# A nanobody against a streptococcal glycosyltransferase

The starting design is a 113-residue nanobody that lies against two helices and a neighbouring loop and strand of its target, a group 2 glycosyltransferase domain protein from Streptococcus. The target sequence may cover just one domain.

Target sequence: MNYVVIPAYQPDNKLIKLVEKIHDKSDFKILIIDDGSSPACQKIFDKASQYATILRHEVNQGKGHALKTAFQFIKEQNSYGTVVTADADGQHKI

Starting design: QVQLQESGGGLVQPGGSLRLSCAASGTDSSLNNVGWYRQAPGKERELVASIYSDGTKLYAESVEGRFTISRDNVKNTLYLQMNSLKPEDTAMYYCRDYRSGSWGQGTQVTVSS

This is the structural model for those sequences.
């Protein structure tokens, strides 16, 4: 299983556009780490959950800790291949 | 390459149920990362449900709790169980293999009283 990992803090609709593009262009499983975003962002994560598995931190812990959370989740799946990362604001090209 | 054939569509009353099937055949026809889409007349094709090789299932909000995606790897067949059908579920339903990007031909679902 190949993964795209997206750490996200206070995302907007750019996250939705990103996950739609990744889903359209690849068979990679999308993993989003909600790094303690405010409740106002819940609508964004709800929409993204159609394309991605969402893991949540209760409070912001920073990108490094978000990535550690993702890598531990992937390691526990017992079957993984390539892992890549992308920015929630859509700056990463796919 | 993978070839996909949908079946199980038809006319059903609101509140009814249907089960769609998608049979995969051809070289490298394993159903690993796959899903169902639908397209109503005059609308864009939209994602309905996905299932991944690890068994993870994801659903559009509009169908969650009513539709169930499943897969039989022995029969190489993808399923969509559709319960509590509504008129807004009326569409052509397609399966898609995400690795190859291949689509089936579609099966029509019509929910009408």
């Amino acid at each position: 299983m190949n993964y795209v990992v997206i750490p996200a803090y206070q995302p907007d609709n750019k996250l939705i556009k990103l996950v739609e593009k990744i889903h359209d262009k690849s068979d990679f499983k999308i993993l989003i780490i909600d790094d303690g975003s405010s409740p106002a962002c819940q609508k964004i994560f709800d929409k993204a959950s159609q394309y991605a598995t969402i893991l949540r931190h209760e409070v912001n812990q920073g990108k490094g800790h978000a990535l550690k959370t993702a890598f531990q989740f992937i390691k526990e799946q017992n079957s993984y291949g390539t892992v890549v990362t992308a920015d929630a604001d859509g700056q990463h090209k796919i | 390459q993978v070839q996909l054939q949908e079946s199980g569509g038809g006319l059903v009353q609101p509140g009814g149920s249907l089960r769609l099937s998608c049979a995969a055949s051809g070289t490298d026809s394993s159903l690993n990362n796959v899903g169902w889409y639908r397209q109503a007349p005059g609308k864009e094709r939209e994602l309905v449900a996905s299932i991944y090789s690890d068994g993870t299932k994801l659903y559009a909000e509009s169908v969650e709790g009513r539709f169930t995606i499943s897969r039989d790897n022995v029969k190489n067949t993808l399923y969509l169980q559709m319960n509590s059908l509504k008129p807004e579920d009326t569409a052509m339903y397609y399966c898609r293999d995400y690795r190859s990007g291949s689509w089936g031909q579609g099966t029509q679902v019509t929910v009408s009283s």

All structures and effects on binding here are computed predictions, plausible but unmeasured. Residues are numbered sequentially along each chain, without an antibody numbering scheme.

In the binder's framework, Y37 hydrogen-bonds to target H23, and L47 rests against target H23, Q50 and Y51. CDR2 gathers Y52, D54 and T56 around target K29 and lays L58 across target Q50, Y51 and A52. In CDR3, R96 pairs with target D24, while Y98 touches target H23 and D27. Each design mutates the baseline, meaning the best binder so far.

## 1. D54I

Binder D54 touches target M1 and forms a salt bridge with target K29. With isoleucine in its place, the design is predicted to underperform the baseline by a wide margin, and no reliable pose emerges. Isoleucine cannot balance the lysine's charge, so the missing salt bridge is a likely cause.

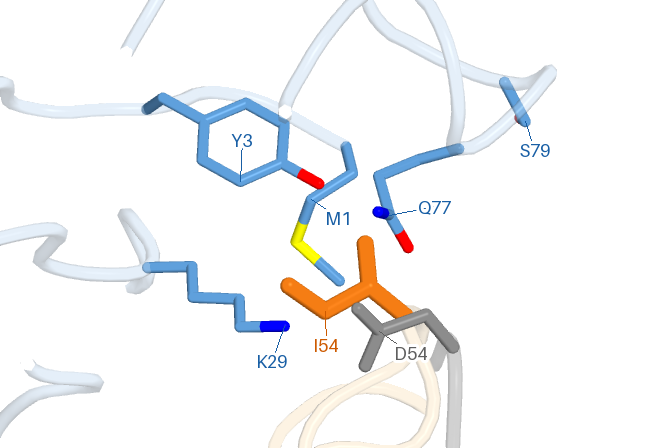
D54I laid onto the baseline pose near target M1 and K29, with the old side chain gray, the new one orange and target residues blue. Dashes in these pictures mark polar contacts in a single prediction; the discussion ignores those that don't recur across predictions.

## 2. Y52T

Threonine replaces binder Y52, which lies against target K29. Predicted binding after Y52T is much weaker, and the binder's placement becomes uncertain. An aromatic ring offers a broad surface to the hydrocarbon stem of a lysine, and threonine is probably too short to do the same.

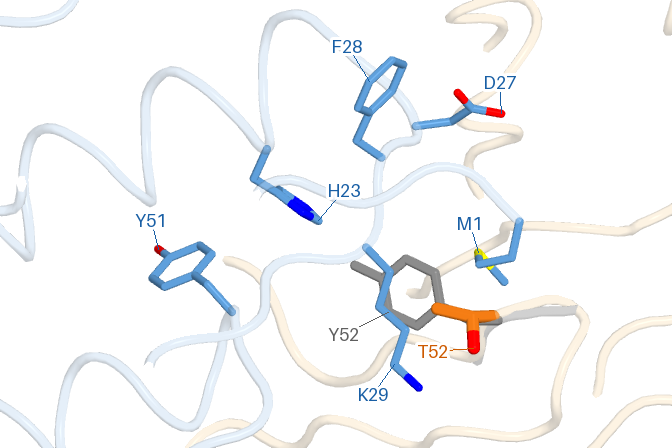
Y52T overlaid on the baseline pose, with target M1, F28 and K29.

## 3. Y52I and L58G

This design puts isoleucine in place of binder Y52, beside target K29, and removes the L58 side chain that covers target Q50, Y51 and A52. The pair is expected to leave the binder holding the target far less tightly. No dependable pose is found. Both mutations remove packing surface, and either could be responsible.

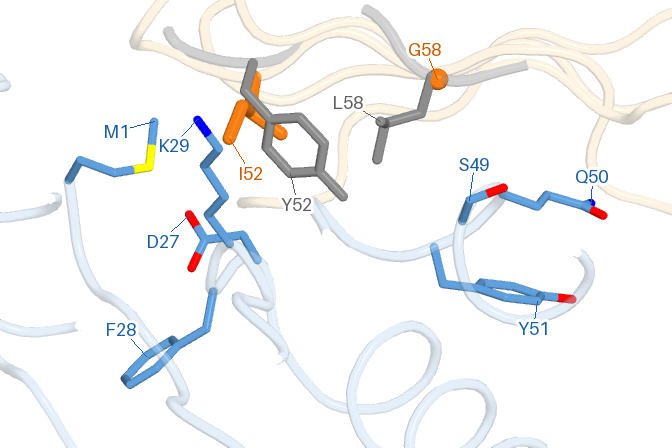
Y52I and L58G overlaid on the baseline pose, with target K29, Q50 and Y51.

## 4. Y98V

In CDR3, binder Y98, which touches target H23 and D27, becomes the smaller valine. Judged against the baseline, Y98V confers greatly improved predicted binding.

Valine sits against target S26 and D27, and the pose shifts. CDR1 now joins the interface: binder N32 touches target D27 and hydrogen-bonds to its backbone, while binder N33 hydrogen-bonds to target H23. Removing the tyrosine may let the nanobody settle where these bonds can form. Y98V is carried forward.

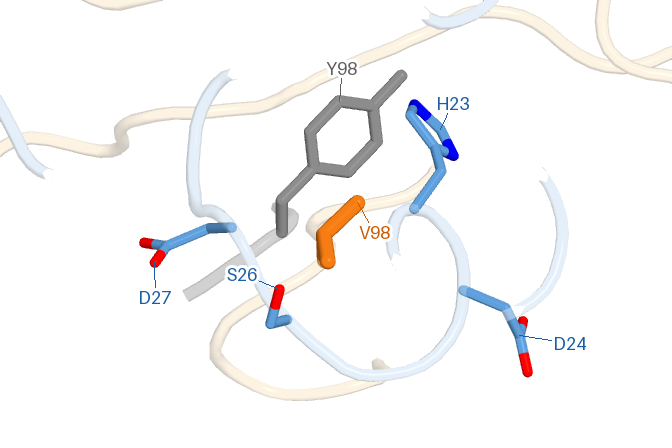
Y98V beside target H23, D24, S26 and D27.

## 5. R99S

In the new baseline, binder R99 lies against target D27 and forms a salt bridge with it. Modelling its replacement by serine suggests poorer binding. Serine still reaches the aspartate through a hydrogen bond, but this neutral contact probably does not repay the lost charge pairing and packing.

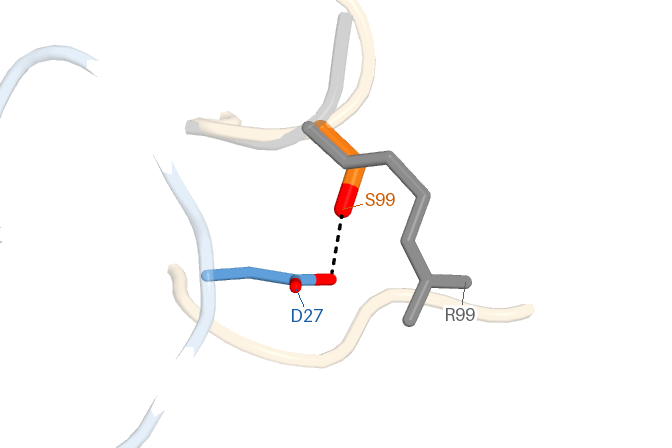
R99S beside target D27.

## 6. T56Y

Binder T56, which both touches and hydrogen-bonds to target K29, becomes tyrosine. The computed effect on affinity is strongly detrimental.

Tyrosine still touches the lysine, but its hydrogen bond goes to target T53. Binder D54 also loses its packing against target K29, and binder L58 loses target A52. The larger ring seems to disturb the fit of its CDR2 neighbours.

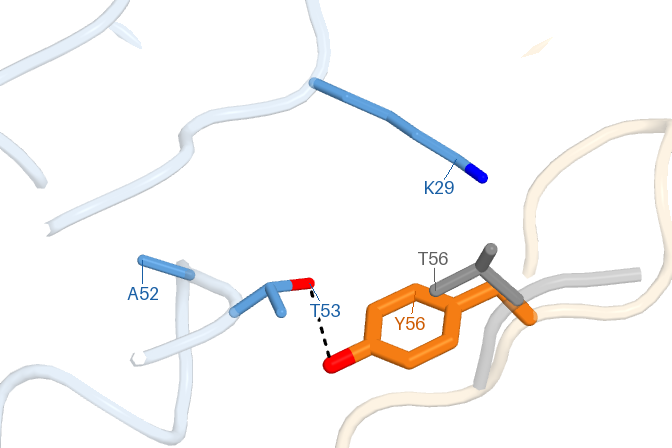
T56Y with target K29, A52 and T53.

## 7. L58S

Serine replaces binder L58, which spans target Q50, Y51 and A52 at the end of a helix. In the prediction, this design falls far short of the baseline and has no well-defined pose. Position 58 therefore matters by itself, presumably because a small polar group cannot cover the surface that leucine buries.

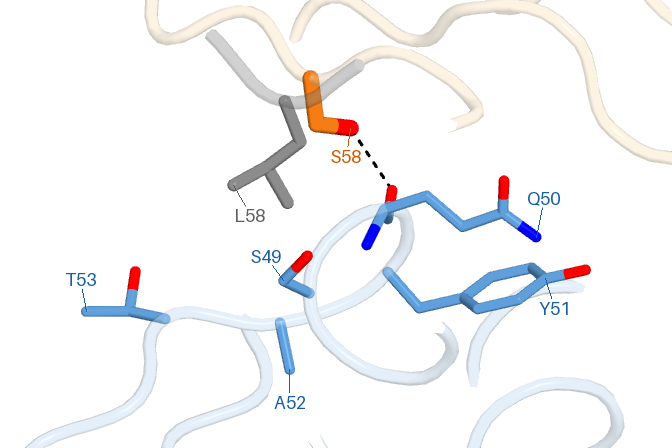
L58S with target Q50, Y51 and A52.

## 8. R96F

Binder R96 holds target D24 through a salt bridge to its side chain and a hydrogen bond to its backbone. After mutation to phenylalanine, modelled binding is much weaker, and the nanobody cannot be placed with confidence. A nonpolar ring can supply neither interaction, which probably accounts for the loss.

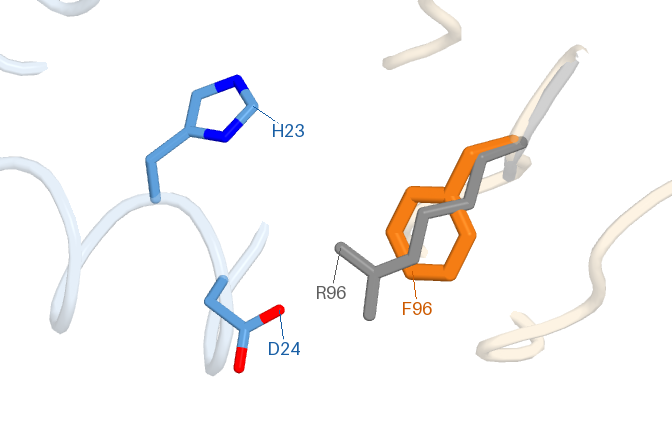
R96F overlaid on the baseline pose, with target H23 and D24.

## 9. S50Y and Y59T

Two lightly engaged binder residues change together: S50, which grazes target H23, becomes tyrosine, and Y59, which brushes target S49 and Q50, becomes threonine. The resulting binder is predicted to hold the target much less tightly, with no trustworthy pose. The faint original contacts do not explain this. Crowding by the new tyrosine is possible, but the two effects cannot be separated.

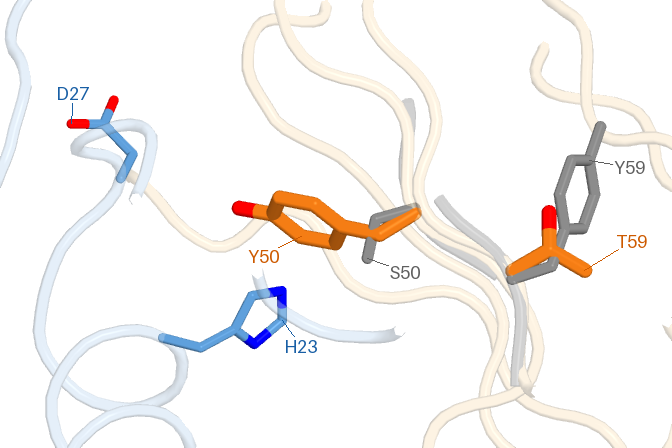
S50Y and Y59T overlaid on the baseline pose, with target H23 and D27.

## 10. N33K and R99S

Binder N33, which hydrogen-bonds to target H23 and touches target D27, becomes lysine. Binder R99, salt-bridged to that same aspartate, again becomes serine. Compared with the baseline, the pair confers improved predicted binding.

K33 lies along target H23 and D27 and hydrogen-bonds to the backbone of target H23 and S26, while S99 hydrogen-bonds to target D27. Elsewhere, binder Y52 reaches target M1, and binder E61 gains contact with target K47 and a backbone hydrogen bond with target Q50.

Since R99S alone is unfavorable on the same baseline, the gain points to N33K, at least alongside serine. Lysine's length and charged tip probably suit the backbone carbonyls near the end of the target helix. Both mutations are carried forward.

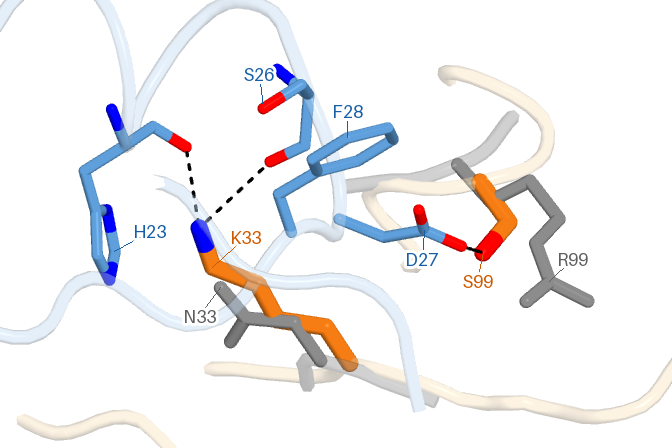
N33K and R99S with target H23, S26 and D27.

## 11. Y52R

Binder Y52, now touching target M1 as well as K29, becomes arginine. Modelling suggests far poorer binding and yields no reliable pose. A positive charge beside the target lysine is probably unwelcome. Neutral threonine also fares badly here, however, so losing the ring may be the common problem.

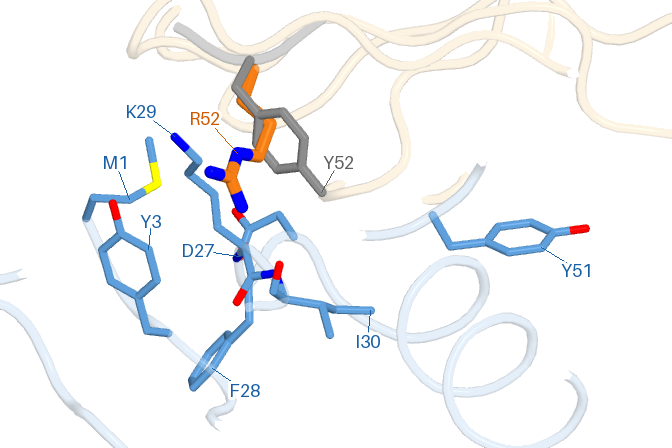
Y52R overlaid on the baseline pose, with target M1, F28 and K29.

## 12. V98F

Binder V98, which in this baseline touches only target S26, becomes phenylalanine. The expected effect on affinity is beneficial.

The ring rests on target H23 and D27. Binder Y37 gains a hydrogen bond to target D24, and binder Y52 and S99 gain packing against target F28 and D27 respectively, although binder D54 loses its packing against target K29.

Phenylalanine touches the same residues as the original tyrosine, so ring size alone cannot explain the earlier benefit of valine. The tyrosine's hydroxyl may have been the obstacle, or the mutations at binder positions 33 and 99 may now accommodate a ring. V98F is carried forward.

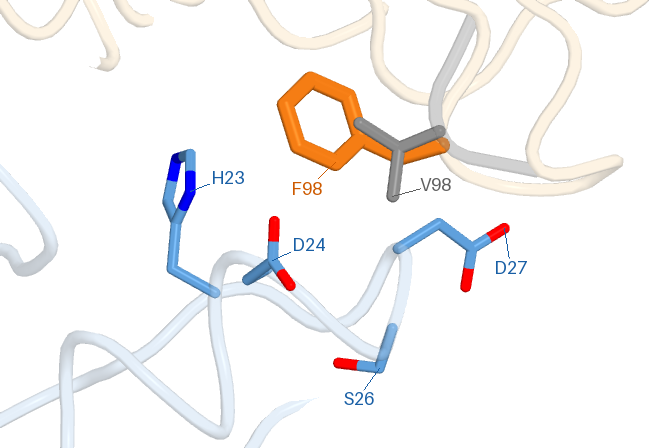
V98F beside target H23, D24, S26 and D27.

## 13. K33N and Y52F

Binder K33, bonded to the backbone of target H23 and S26, reverts to asparagine. Binder Y52, which touches target M1, F28 and K29 and hydrogen-bonds to the F28 backbone, becomes phenylalanine. This design is predicted to underperform the baseline severely.

The nanobody adopts a different pose, with N33 hydrogen-bonded to target T53 and F52 against target K29, T53 and F73. Each mutation removes a group that bonds to the target backbone, and either loss might release the earlier arrangement.

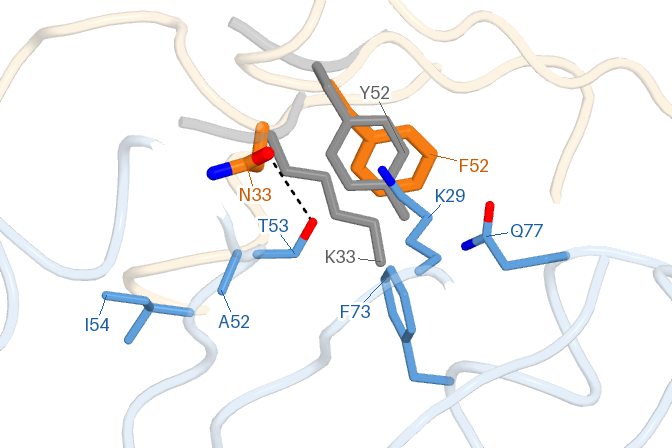
K33N and Y52F near target K29, T53 and F73, with the old binder laid onto the new pose.

## 14. F98K

Lysine replaces binder F98, whose ring rests on target H23 and D27. Computed binding after F98K is much weaker. The lysine forms a salt bridge with target E76 in a different pose, instead of pairing with target D27. The original site appears to favor nonpolar packing at this position despite the nearby acid.

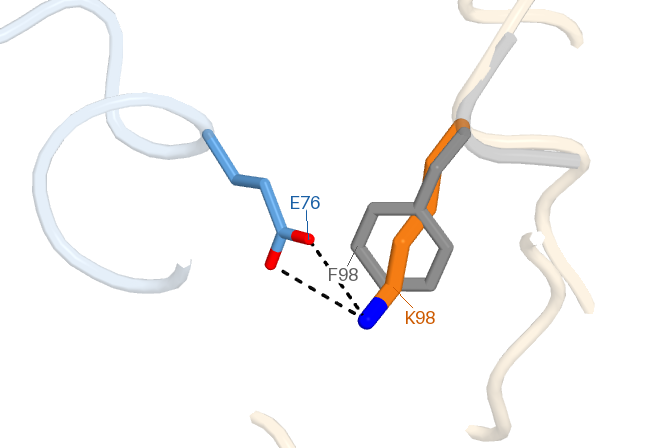
F98K near target E76, with the old binder laid onto the new pose.

## 15. Y59L and R96T

Binder Y59, in marginal contact with target Q50, becomes leucine, while binder R96, the partner of target D24, becomes threonine. Together they are expected to leave the binder attached less tightly.

L59 remains peripheral, and T96 makes no consistent contact. Binder F98 now touches target D24, but binder L58 loses target A52. The lost arginine bonds are a plausible cause, in keeping with R96F, although Y59L may contribute.

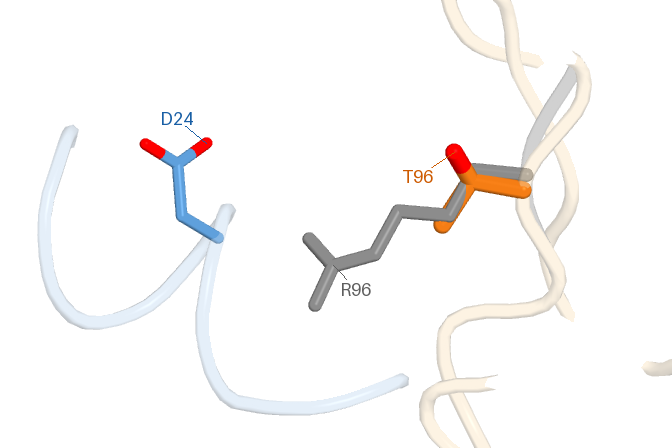
R96T beside target D24.

## 16. K33T and S99Y

Threonine replaces binder K33, which bonds to the backbone of target H23 and S26, and tyrosine replaces binder S99, which touches and hydrogen-bonds to target D27. Modelling the pair suggests much poorer binding.

In a different pose, T33 hydrogen-bonds to target T53, while Y99 hydrogen-bonds to target Q42 and touches target I54. Threonine may lack the reach for the former site, or tyrosine may be too bulky for it.

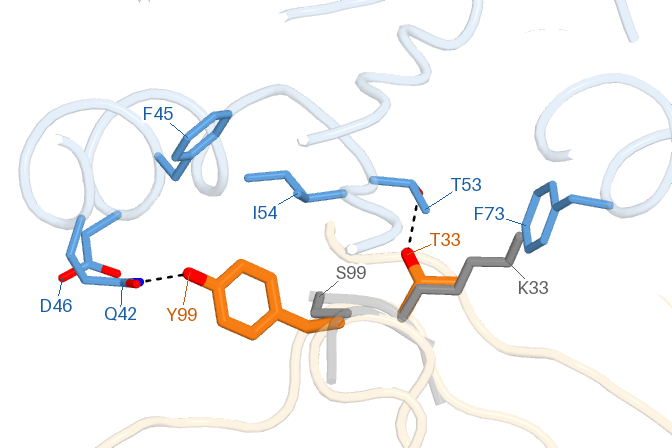
K33T and S99Y near target Q42, T53 and I54, with the old binder laid onto the new pose.

## The final design and what the target favors

The best binder is design 12, which carries N33K, Y98F and R99S relative to the start and is predicted to bind far better, with a confidently modelled interface.

Final sequence: QVQLQESGGGLVQPGGSLRLSCAASGTDSSLNKVGWYRQAPGKERELVASIYSDGTKLYAESVEGRFTISRDNVKNTLYLQMNSLKPEDTAMYYCRDFSSGSWGQGTQVTVSS

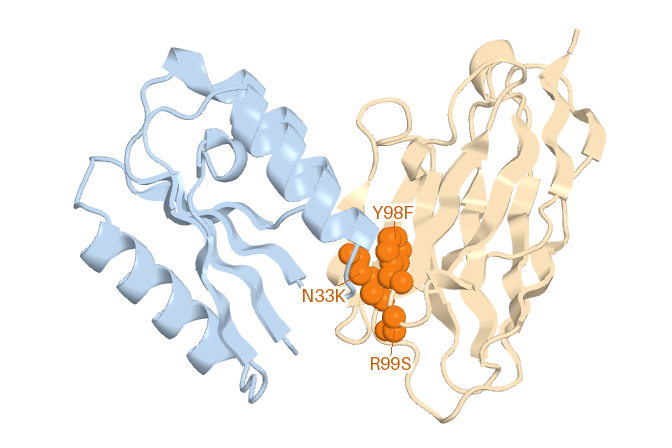
The whole final complex, with the target pale blue, the binder pale orange and side chains that differ from the start shown as orange spheres.

The predictions favor a binder that grips the target from H23 to K29, with a complementary charge near each end: binder R96 for target D24, and binder D54 for target K29. Around that lysine they also favor tyrosine at binder position 52, offering a ring for packing and a hydroxyl for the target backbone, and a compact hydrogen-bonding threonine at 56. Binder L58 supplies nonpolar cover for target Q50 to A52, next to the untested framework contact of binder L47.

Around target H23 and D27, the preferred binder combination is a long lysine at 33 to reach the backbone and a nonpolar residue, best phenylalanine, at 98. Serine at 99 is acceptable alongside that lysine but is no improvement by itself.

The predictions disfavor removing either flanking salt bridge, shrinking binder positions 52 or 58, placing a bulky ring at 56, or putting a positive charge at 52 or 98. New bonds elsewhere on the target do not appear to compensate for leaving this site.